# Side chains at the interface between a minibinder and KhpA

The binder covers a mostly helical face of KhpA, an RNA-binding protein from Chloroflexota. Leucines, isoleucines and a phenylalanine make up a hydrophobic patch there, bordered by charged and polar side chains. The binder, an 84-residue miniprotein, lays its first, second and fourth helices across this surface. Nothing here is measured: all structures and outcomes are computed.

Target sequence: MLEAYQELAEFIIKGLVDNPAQVQISASEERGQIVLEVRVAEGDAGRIIGKQGRVINAIRTLLEAHADGRGERISLDIL

Starting binder sequence: ENPTDEYFAAFLIMAADDVKEAIKKGLVKGKDWFKFFLKMLRKHANDDAYWDRAIKERPEAKDQILKAREIAKRIAELYAKLVQ

This is the structural model for those sequences.
């Protein structure tokens, strides 16, 4: 369950950053919410956020659509 | 902005906007919108005309645009495996 969300986010983010080997995603569940925490190399955060947050919001939309279909809630945070 | 990021964001936004419009019109109900989202991800990832036009308009960014499309296709595949 958590591995599926982590795998999807990891694939997307590694495809977007300059330093895919430094991408670290942790997945946990707390009180009915799935939490993904993302660490990337310095300088890559802007790539996954994008202008006006358009990239990160698009990623969240994809994850939320999948979670909603399973009756789950999800958040994605860039550390 | 990096062309890969730009085209990837556009891909996801187009699919999300399709879903929002379908919900607004009552064409997609309740818990089934995620299946419609999958259909739209596939539609946009496989729209050859869109991606060919993007490359034609920005030939210097060809490799970055193709990378965005490959990510888009793989995302649709991964999402399909997660949806029952």
């Amino acid at each position: 369950m958590l591995e599926a969300y982590q795998e999807l986010a990891e694939f997307i983010i590694k495809g977007l950053v300059d330093n895919p080997a430094q991408v670290q995603i942790s997945a946990s569940e707390e009180r009915g919410q799935i939490v993904l925490e993302v660490r990337v190399a310095e300088g890559d955060a802007g790539r996954i956020i994008g202008k006006q947050g358009r990239v990160i919001n698009a990623i969240r939309t994809l994850l939320e659509a999948h979670a909603d279909g399973r009756g789950e809630r999800i958040s994605l945070d860039i550390l | 902005e990096n062309p890969t990021d730009e085209y990837f964001a556009a891909f996801l936004i187009m699919a999300a906007d399709d879903v929002k419009e379908a919900i607004k019109k009552g064409l997609v109900k309740g818990k089934d919108w995620f299946k419609f989202f999958l259909k739209m991800l596939r539609k946009h990832a496989n729209d050859d005309a869109y991606w060919d036009r993007a490359i034609k308009e920005r030939p210097e960014a060809k490799d970055q645009i193709l990378k965005a499309r490959e990510i888009a296709k793989r995302i649709a595949e991964l999402y399909a495996k997660l949806v029952q």

Each mutant is built on the best design so far, which I call the template, and is compared with it. Substitutions are always in the binder.

## Helix 4 and the hydrophobic patch

Changing Tyr79 to Asn lowers predicted binding. The tyrosine, on helix 4, lies against the target's Leu62 and His66. The mutant cannot be placed reliably on the target, but a short, polar amide is presumably a poor replacement for a ring on this surface.

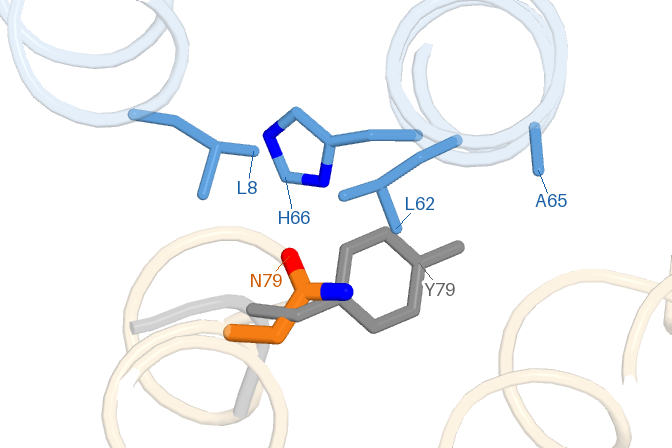
Tyr79 to Asn, overlaid on the template's pose, with the old side chain gray, the new one orange, and target Leu8, Leu62, Ala65 and His66 blue. Here and below, any dashes link polar atoms that lie close in one sampled model; the text goes by what most predictions agree on, which may be fewer bonds.

With Tyr79 to Gly, modelled recognition of the target is also poorer, and again no dependable pose emerges. Glycine removes the side chain that reaches target Leu62 and His66, and may loosen the helix too.

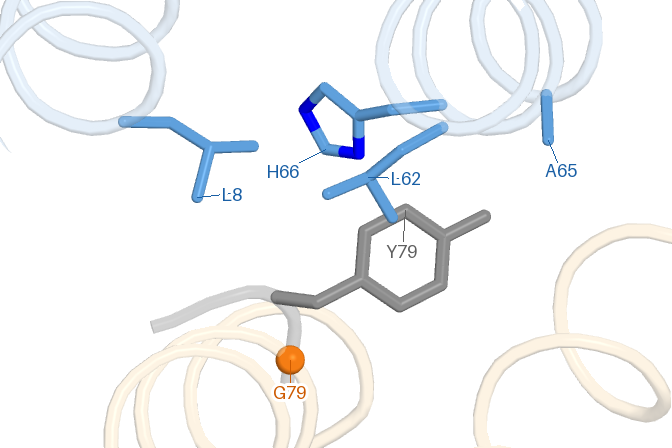
Tyr79 to Gly, overlaid on the template's pose near target Leu62 and His66.

Predicted affinity is compromised by Arg74 to Glu together with Tyr79 to Phe. In the template, Arg74 rests on target Phe11; the mutant's contacts are uncertain. The charge reversal, the missing hydroxyl or both could be responsible.

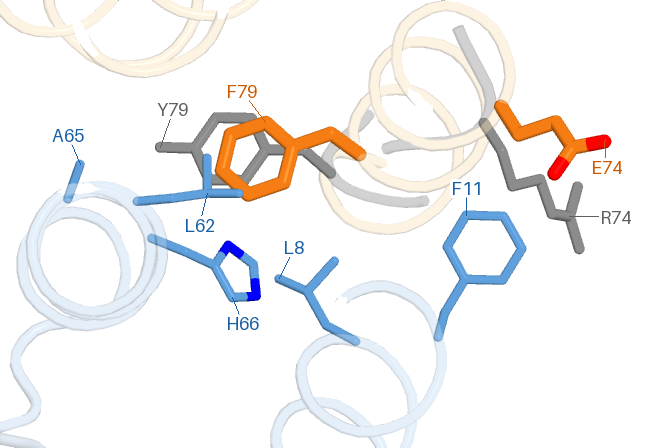
Arg74 to Glu and Tyr79 to Phe, with target Phe11, Leu62 and His66.

## Helix 1 and the margins of the patch

For Asn2 to Thr with Leu12 to Phe, the predicted effect is neutral, so the template stays. Binder position 2 lets go of target Arg47, while the new ring on helix 1 keeps leucine's contacts with target Ala58 and Ile59 and adds Leu16 and Leu62. The binder shifts, making some contacts and breaking others, and these changes may cancel.

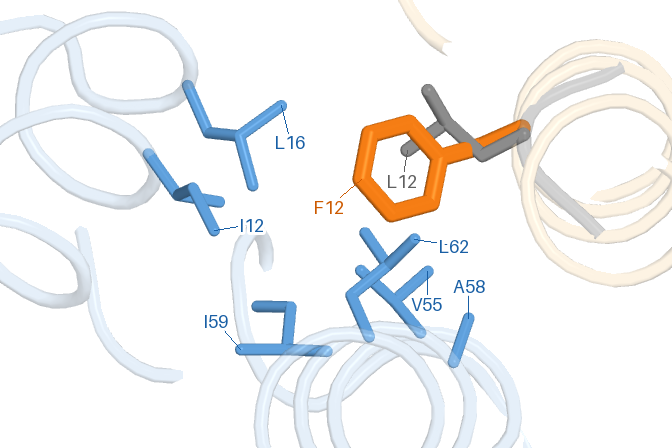
Leu12 to Phe in the new pose, among target Leu16, Ala58, Ile59 and Leu62.

Combining Phe34 to Tyr with Arg74 to Trp weakens computed binding. The original residues touch target Gly69 and Phe11, respectively. Both replacements are bulkier, but without a trustworthy pose I cannot assign the loss to either.

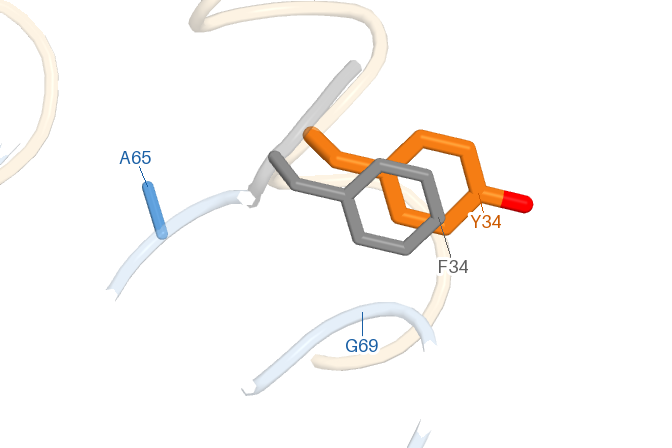
Phe34 to Tyr, overlaid on the template's pose beside target Ala65 and Gly69.

In the Asp5 to Ala mutant, predicted recognition is far better, and this becomes the template. The aspartate on helix 1 forms a salt bridge with target Arg47, whereas alanine sits against target Leu16. The binder's Leu12 now reaches that leucine too, its Asn2 hydrogen-bonds to target Asp18, and its Tyr79 meets target Leu8, although contacts with target Ala58 and Ala65 lapse. A carboxylate beside a hydrophobic patch probably costs more in lost hydration than the salt bridge repays.

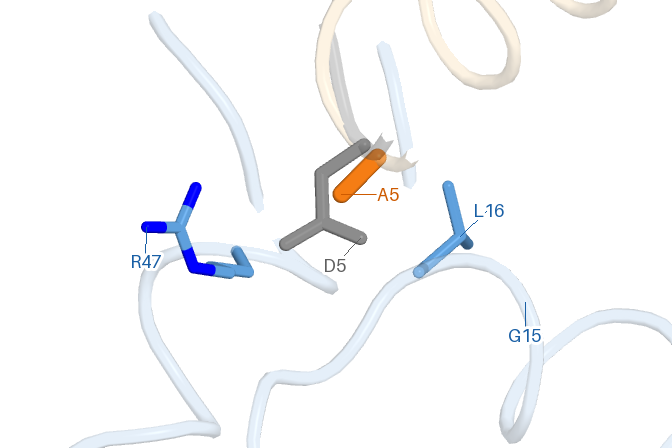
Asp5 to Ala in the new pose, with target Gly15, Leu16 and Arg47.

Modelled affinity for Ile13 to Leu is severely compromised. Both isomers touch target Arg54 from helix 1, but leucine trades target Val55 for Ala58. The binder's Leu12 also leaves target Leu16, and its Asn2 switches from target Asp18 to the Leu16 backbone. Isoleucine's branching may help seat the whole helix.

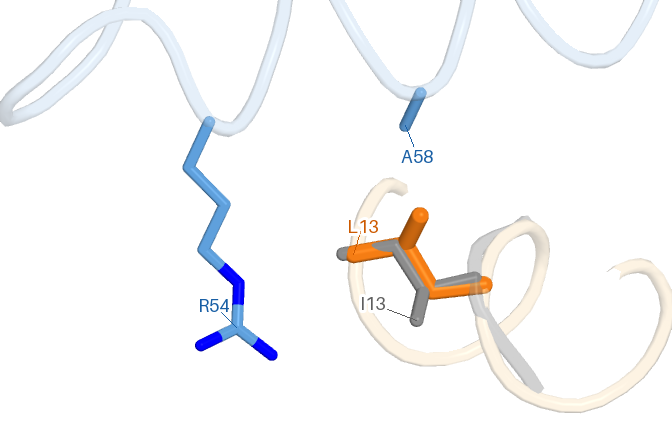
Ile13 to Leu in the new pose, beside target Arg54 and Ala58.

The computed outlook for Ala9 to Tyr is strongly negative. Alanine only grazes target Leu16 and Val55, and the mutant has no well-defined placement. I suspect helix 1 passes too close to the target here to admit a ring.

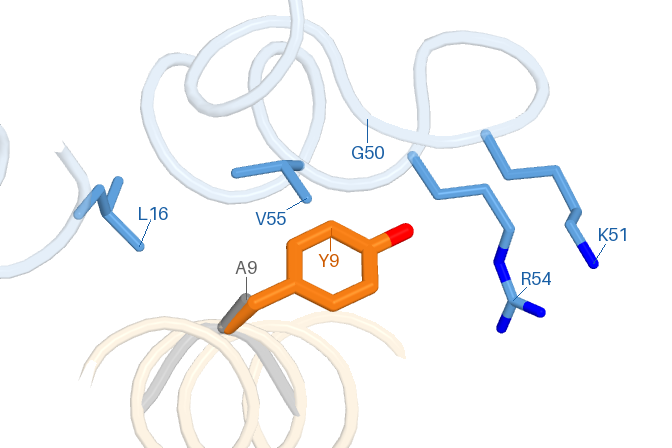
Ala9 to Tyr, overlaid on the template's pose near target Leu16, Arg54 and Val55.

## Around the target's His66 and Asp68

Here Leu82 to Lys sharply lowers predicted binding. The leucine, near the end of helix 4, lies against target Ala4 and Leu8, and its backbone hydrogen-bonds to target His66. Lysine instead ends up near target Arg70, and the binder shifts. Lost hydrophobic packing and repulsion between positive charges plausibly both contribute.

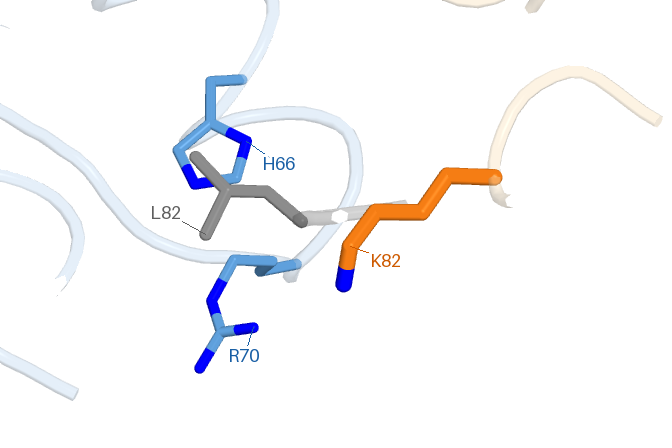
Leu82 to Lys in the new pose, with target His66 and Arg70.

With Gly30 to Phe, recognition is expected to be far poorer. Glycine, on helix 2, scarcely reaches target Asp68; the ring presses against it, and the binder's Trp33 loses its hydrogen bond to that residue. Covering a carboxylate with a nonpolar ring may be the problem.

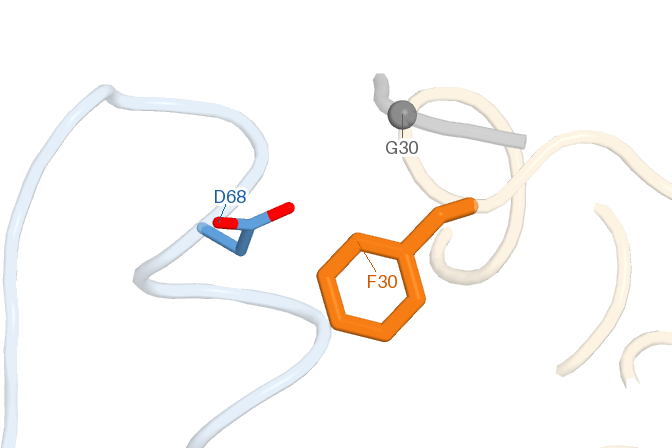
Gly30 to Phe beside target Asp68.

Predicted affinity is essentially unaltered by Phe34 to His with Gln84 to Ile, and neither is kept. Histidine retains the contact with target Ala65 but loses Gly69, while binder position 84 has no lasting contact in either form. Phenylalanine seems dispensable at position 34.

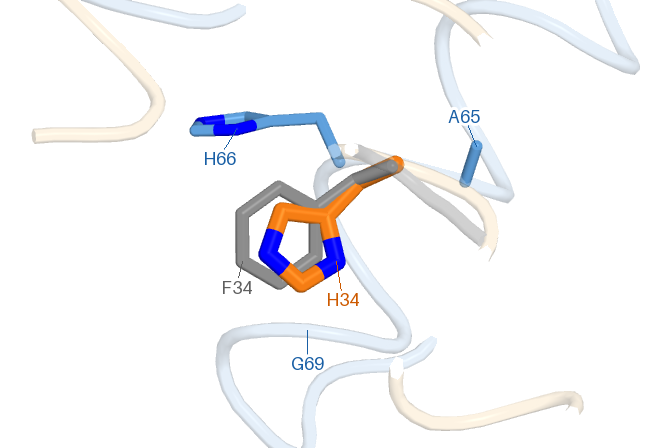
Phe34 to His, with target Ala65, His66 and Gly69.

## Around the target's Leu16 and Asp18

For Ala5 to Trp with Tyr79 to Met, the predicted outlook is much worse, and the pose is unresolved. In the template, Ala5 fits against target Leu16, while Tyr79 touches target Leu8, Leu62 and His66 and hydrogen-bonds to the Leu62 backbone. Tryptophan may crowd the first site and methionine cannot donate that bond, but their effects are inseparable here.

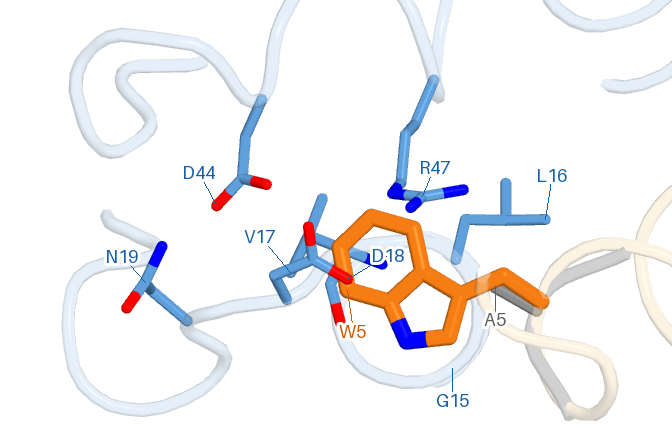
Ala5 to Trp, overlaid on the template's pose near target Leu16, Asp18 and Arg47.

Changing Asn2 to Asp greatly reduces modelled binding. The hydrogen bond from this loop residue to target Asp18 gives way to two neighboring negative charges, which probably repel. Farther along, the binder's Asp17 loses a salt bridge with target Arg54, and its Ile13 leaves target Val55.

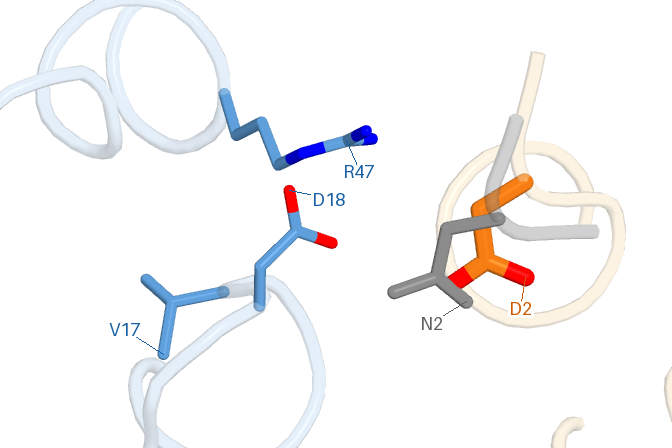
Asn2 to Asp, with target Val17, Asp18 and Arg47.

In the Phe8 to Val mutant, computed recognition is better, making it the new template. Phenylalanine reaches from helix 1 to target Ile12, Gly15 and Leu16; valine touches only Leu16, while the binder's Leu82 gains a contact with target Tyr5. The smaller side chain may let the helices settle more comfortably, though the contacts alone do not explain the gain.

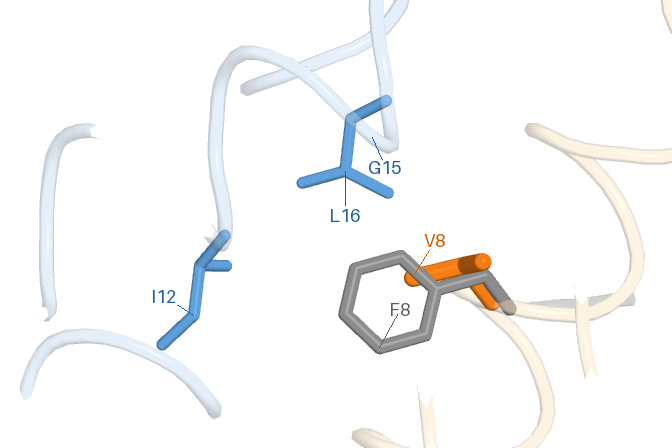
Phe8 to Val against target Ile12, Gly15 and Leu16.

## Along helices 2 and 4

Predicted affinity improves with Gly30 to Lys plus Phe34 to Gly, and both enter the template. Lysine lies against target Asp68, a reasonable partner for its positive charge. Glycine only brushes target Ala65 and His66, where phenylalanine covers these and Gly69. Elsewhere, the binder's Lys20 meets target Thr61 and its Val83 meets target His66. Its Trp33 loses the hydrogen bond to target Asp68, so that bond appears inessential. Neither substitution can be credited alone.

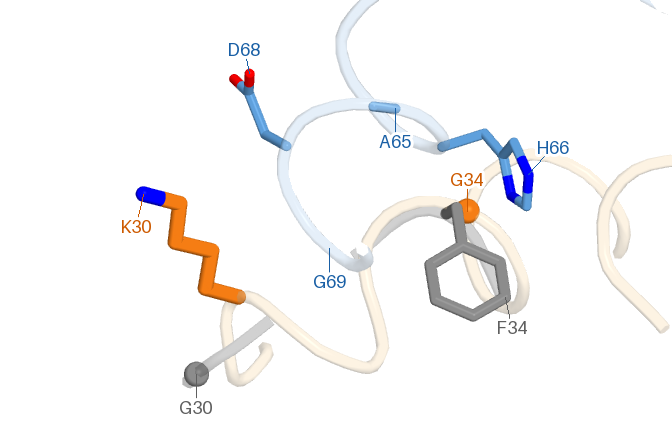
Gly30 to Lys and Phe34 to Gly, with target Ala65, His66, Asp68 and Gly69.

The modelled outlook for Lys30 to Arg with Arg74 to Phe is strongly negative. The new arginine stays on target Asp68 and adds a salt bridge, and the new phenylalanine keeps the contact with target Phe11. Nothing in these contacts accounts for the drop or shows which substitution causes it.

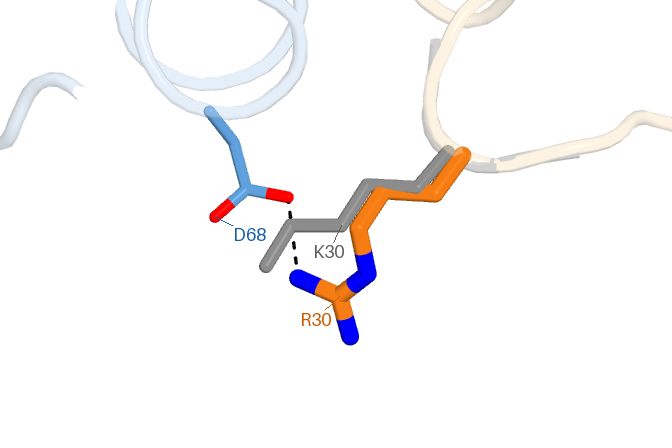
Lys30 to Arg beside target Asp68.

Here Leu41 to Val lowers predicted binding. Leucine extends from helix 2 to target Leu62, which valine hardly reaches, and the binder's Val83 comes off target His66. The longer side chain seems needed to fill this space.

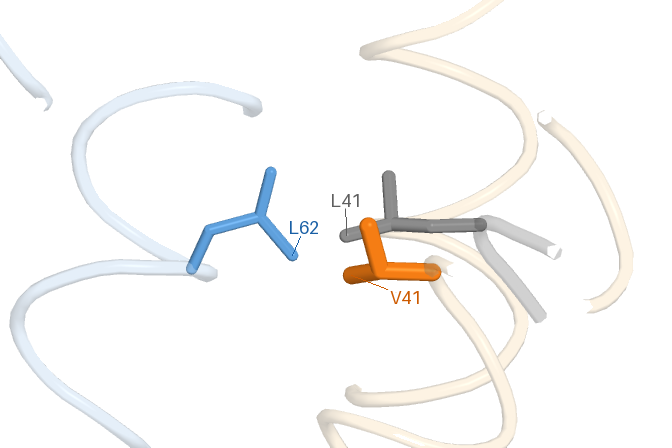
Leu41 to Val beside target Leu62.

With Ile71 to Phe, computed recognition is about the same, and the template stands. The ring on helix 4 keeps isoleucine's contact with target Phe11 and adds Lys14 and Gly15. The binder's Leu41 meanwhile loses target Leu62, perhaps offsetting the added packing.

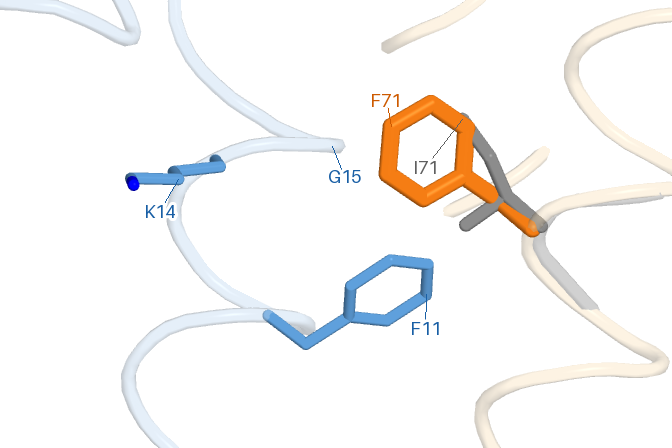
Ile71 to Phe, with target Phe11, Lys14 and Gly15.

## The interface as a whole

The best design carries Asp5 to Ala, Phe8 to Val, Gly30 to Lys and Phe34 to Gly. Its predicted binding is far better than that of the starting binder, and its interface is modelled with confidence.

Best binder sequence: ENPTAEYVAAFLIMAADDVKEAIKKGLVKKKDWGKFFLKMLRKHANDDAYWDRAIKERPEAKDQILKAREIAKRIAELYAKLVQ

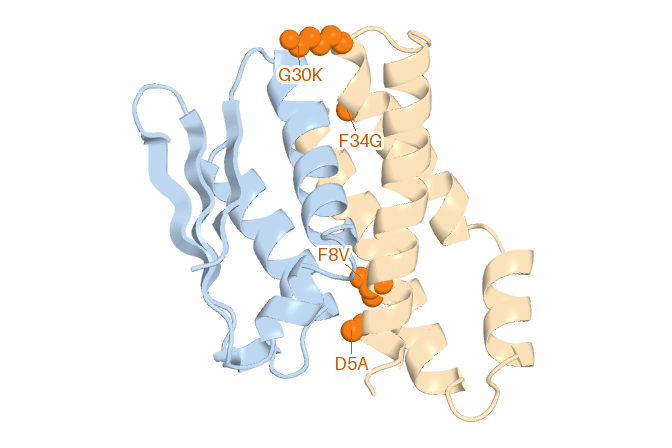
The whole complex, with the target pale blue, the binder pale orange and the side chains that differ from the start as orange spheres.

On helix 1, the predictions favor compact nonpolar side chains around target Leu16 and Val55: alanine at positions 5 and 9, valine at 8, leucine at 12 and isoleucine at 13. Just before that helix, they favor a neutral hydrogen-bonding residue, Asn2, opposite target Asp18.

On helix 2, Trp33, Phe37 and Leu41 cover the target's stretch from Thr61 to Asp68, and lysine at 30 is favored in combination with glycine at 34. On helix 4, Ile71, Arg74, Ile75 and Leu78 surround target Phe11, while tyrosine at 79 and leucine at 82 are preferred for bridging from the target's first helix to its His66.

The predictions argue against like charges near target Asp18 or Arg70, aspartate at binder position 5, aromatic rings at 9 or 30, leucine at 13, and shorter side chains at 41 or 79. They favor matching each side chain to the space available, since an extra contact or salt bridge does not reliably improve modelled binding to this surface.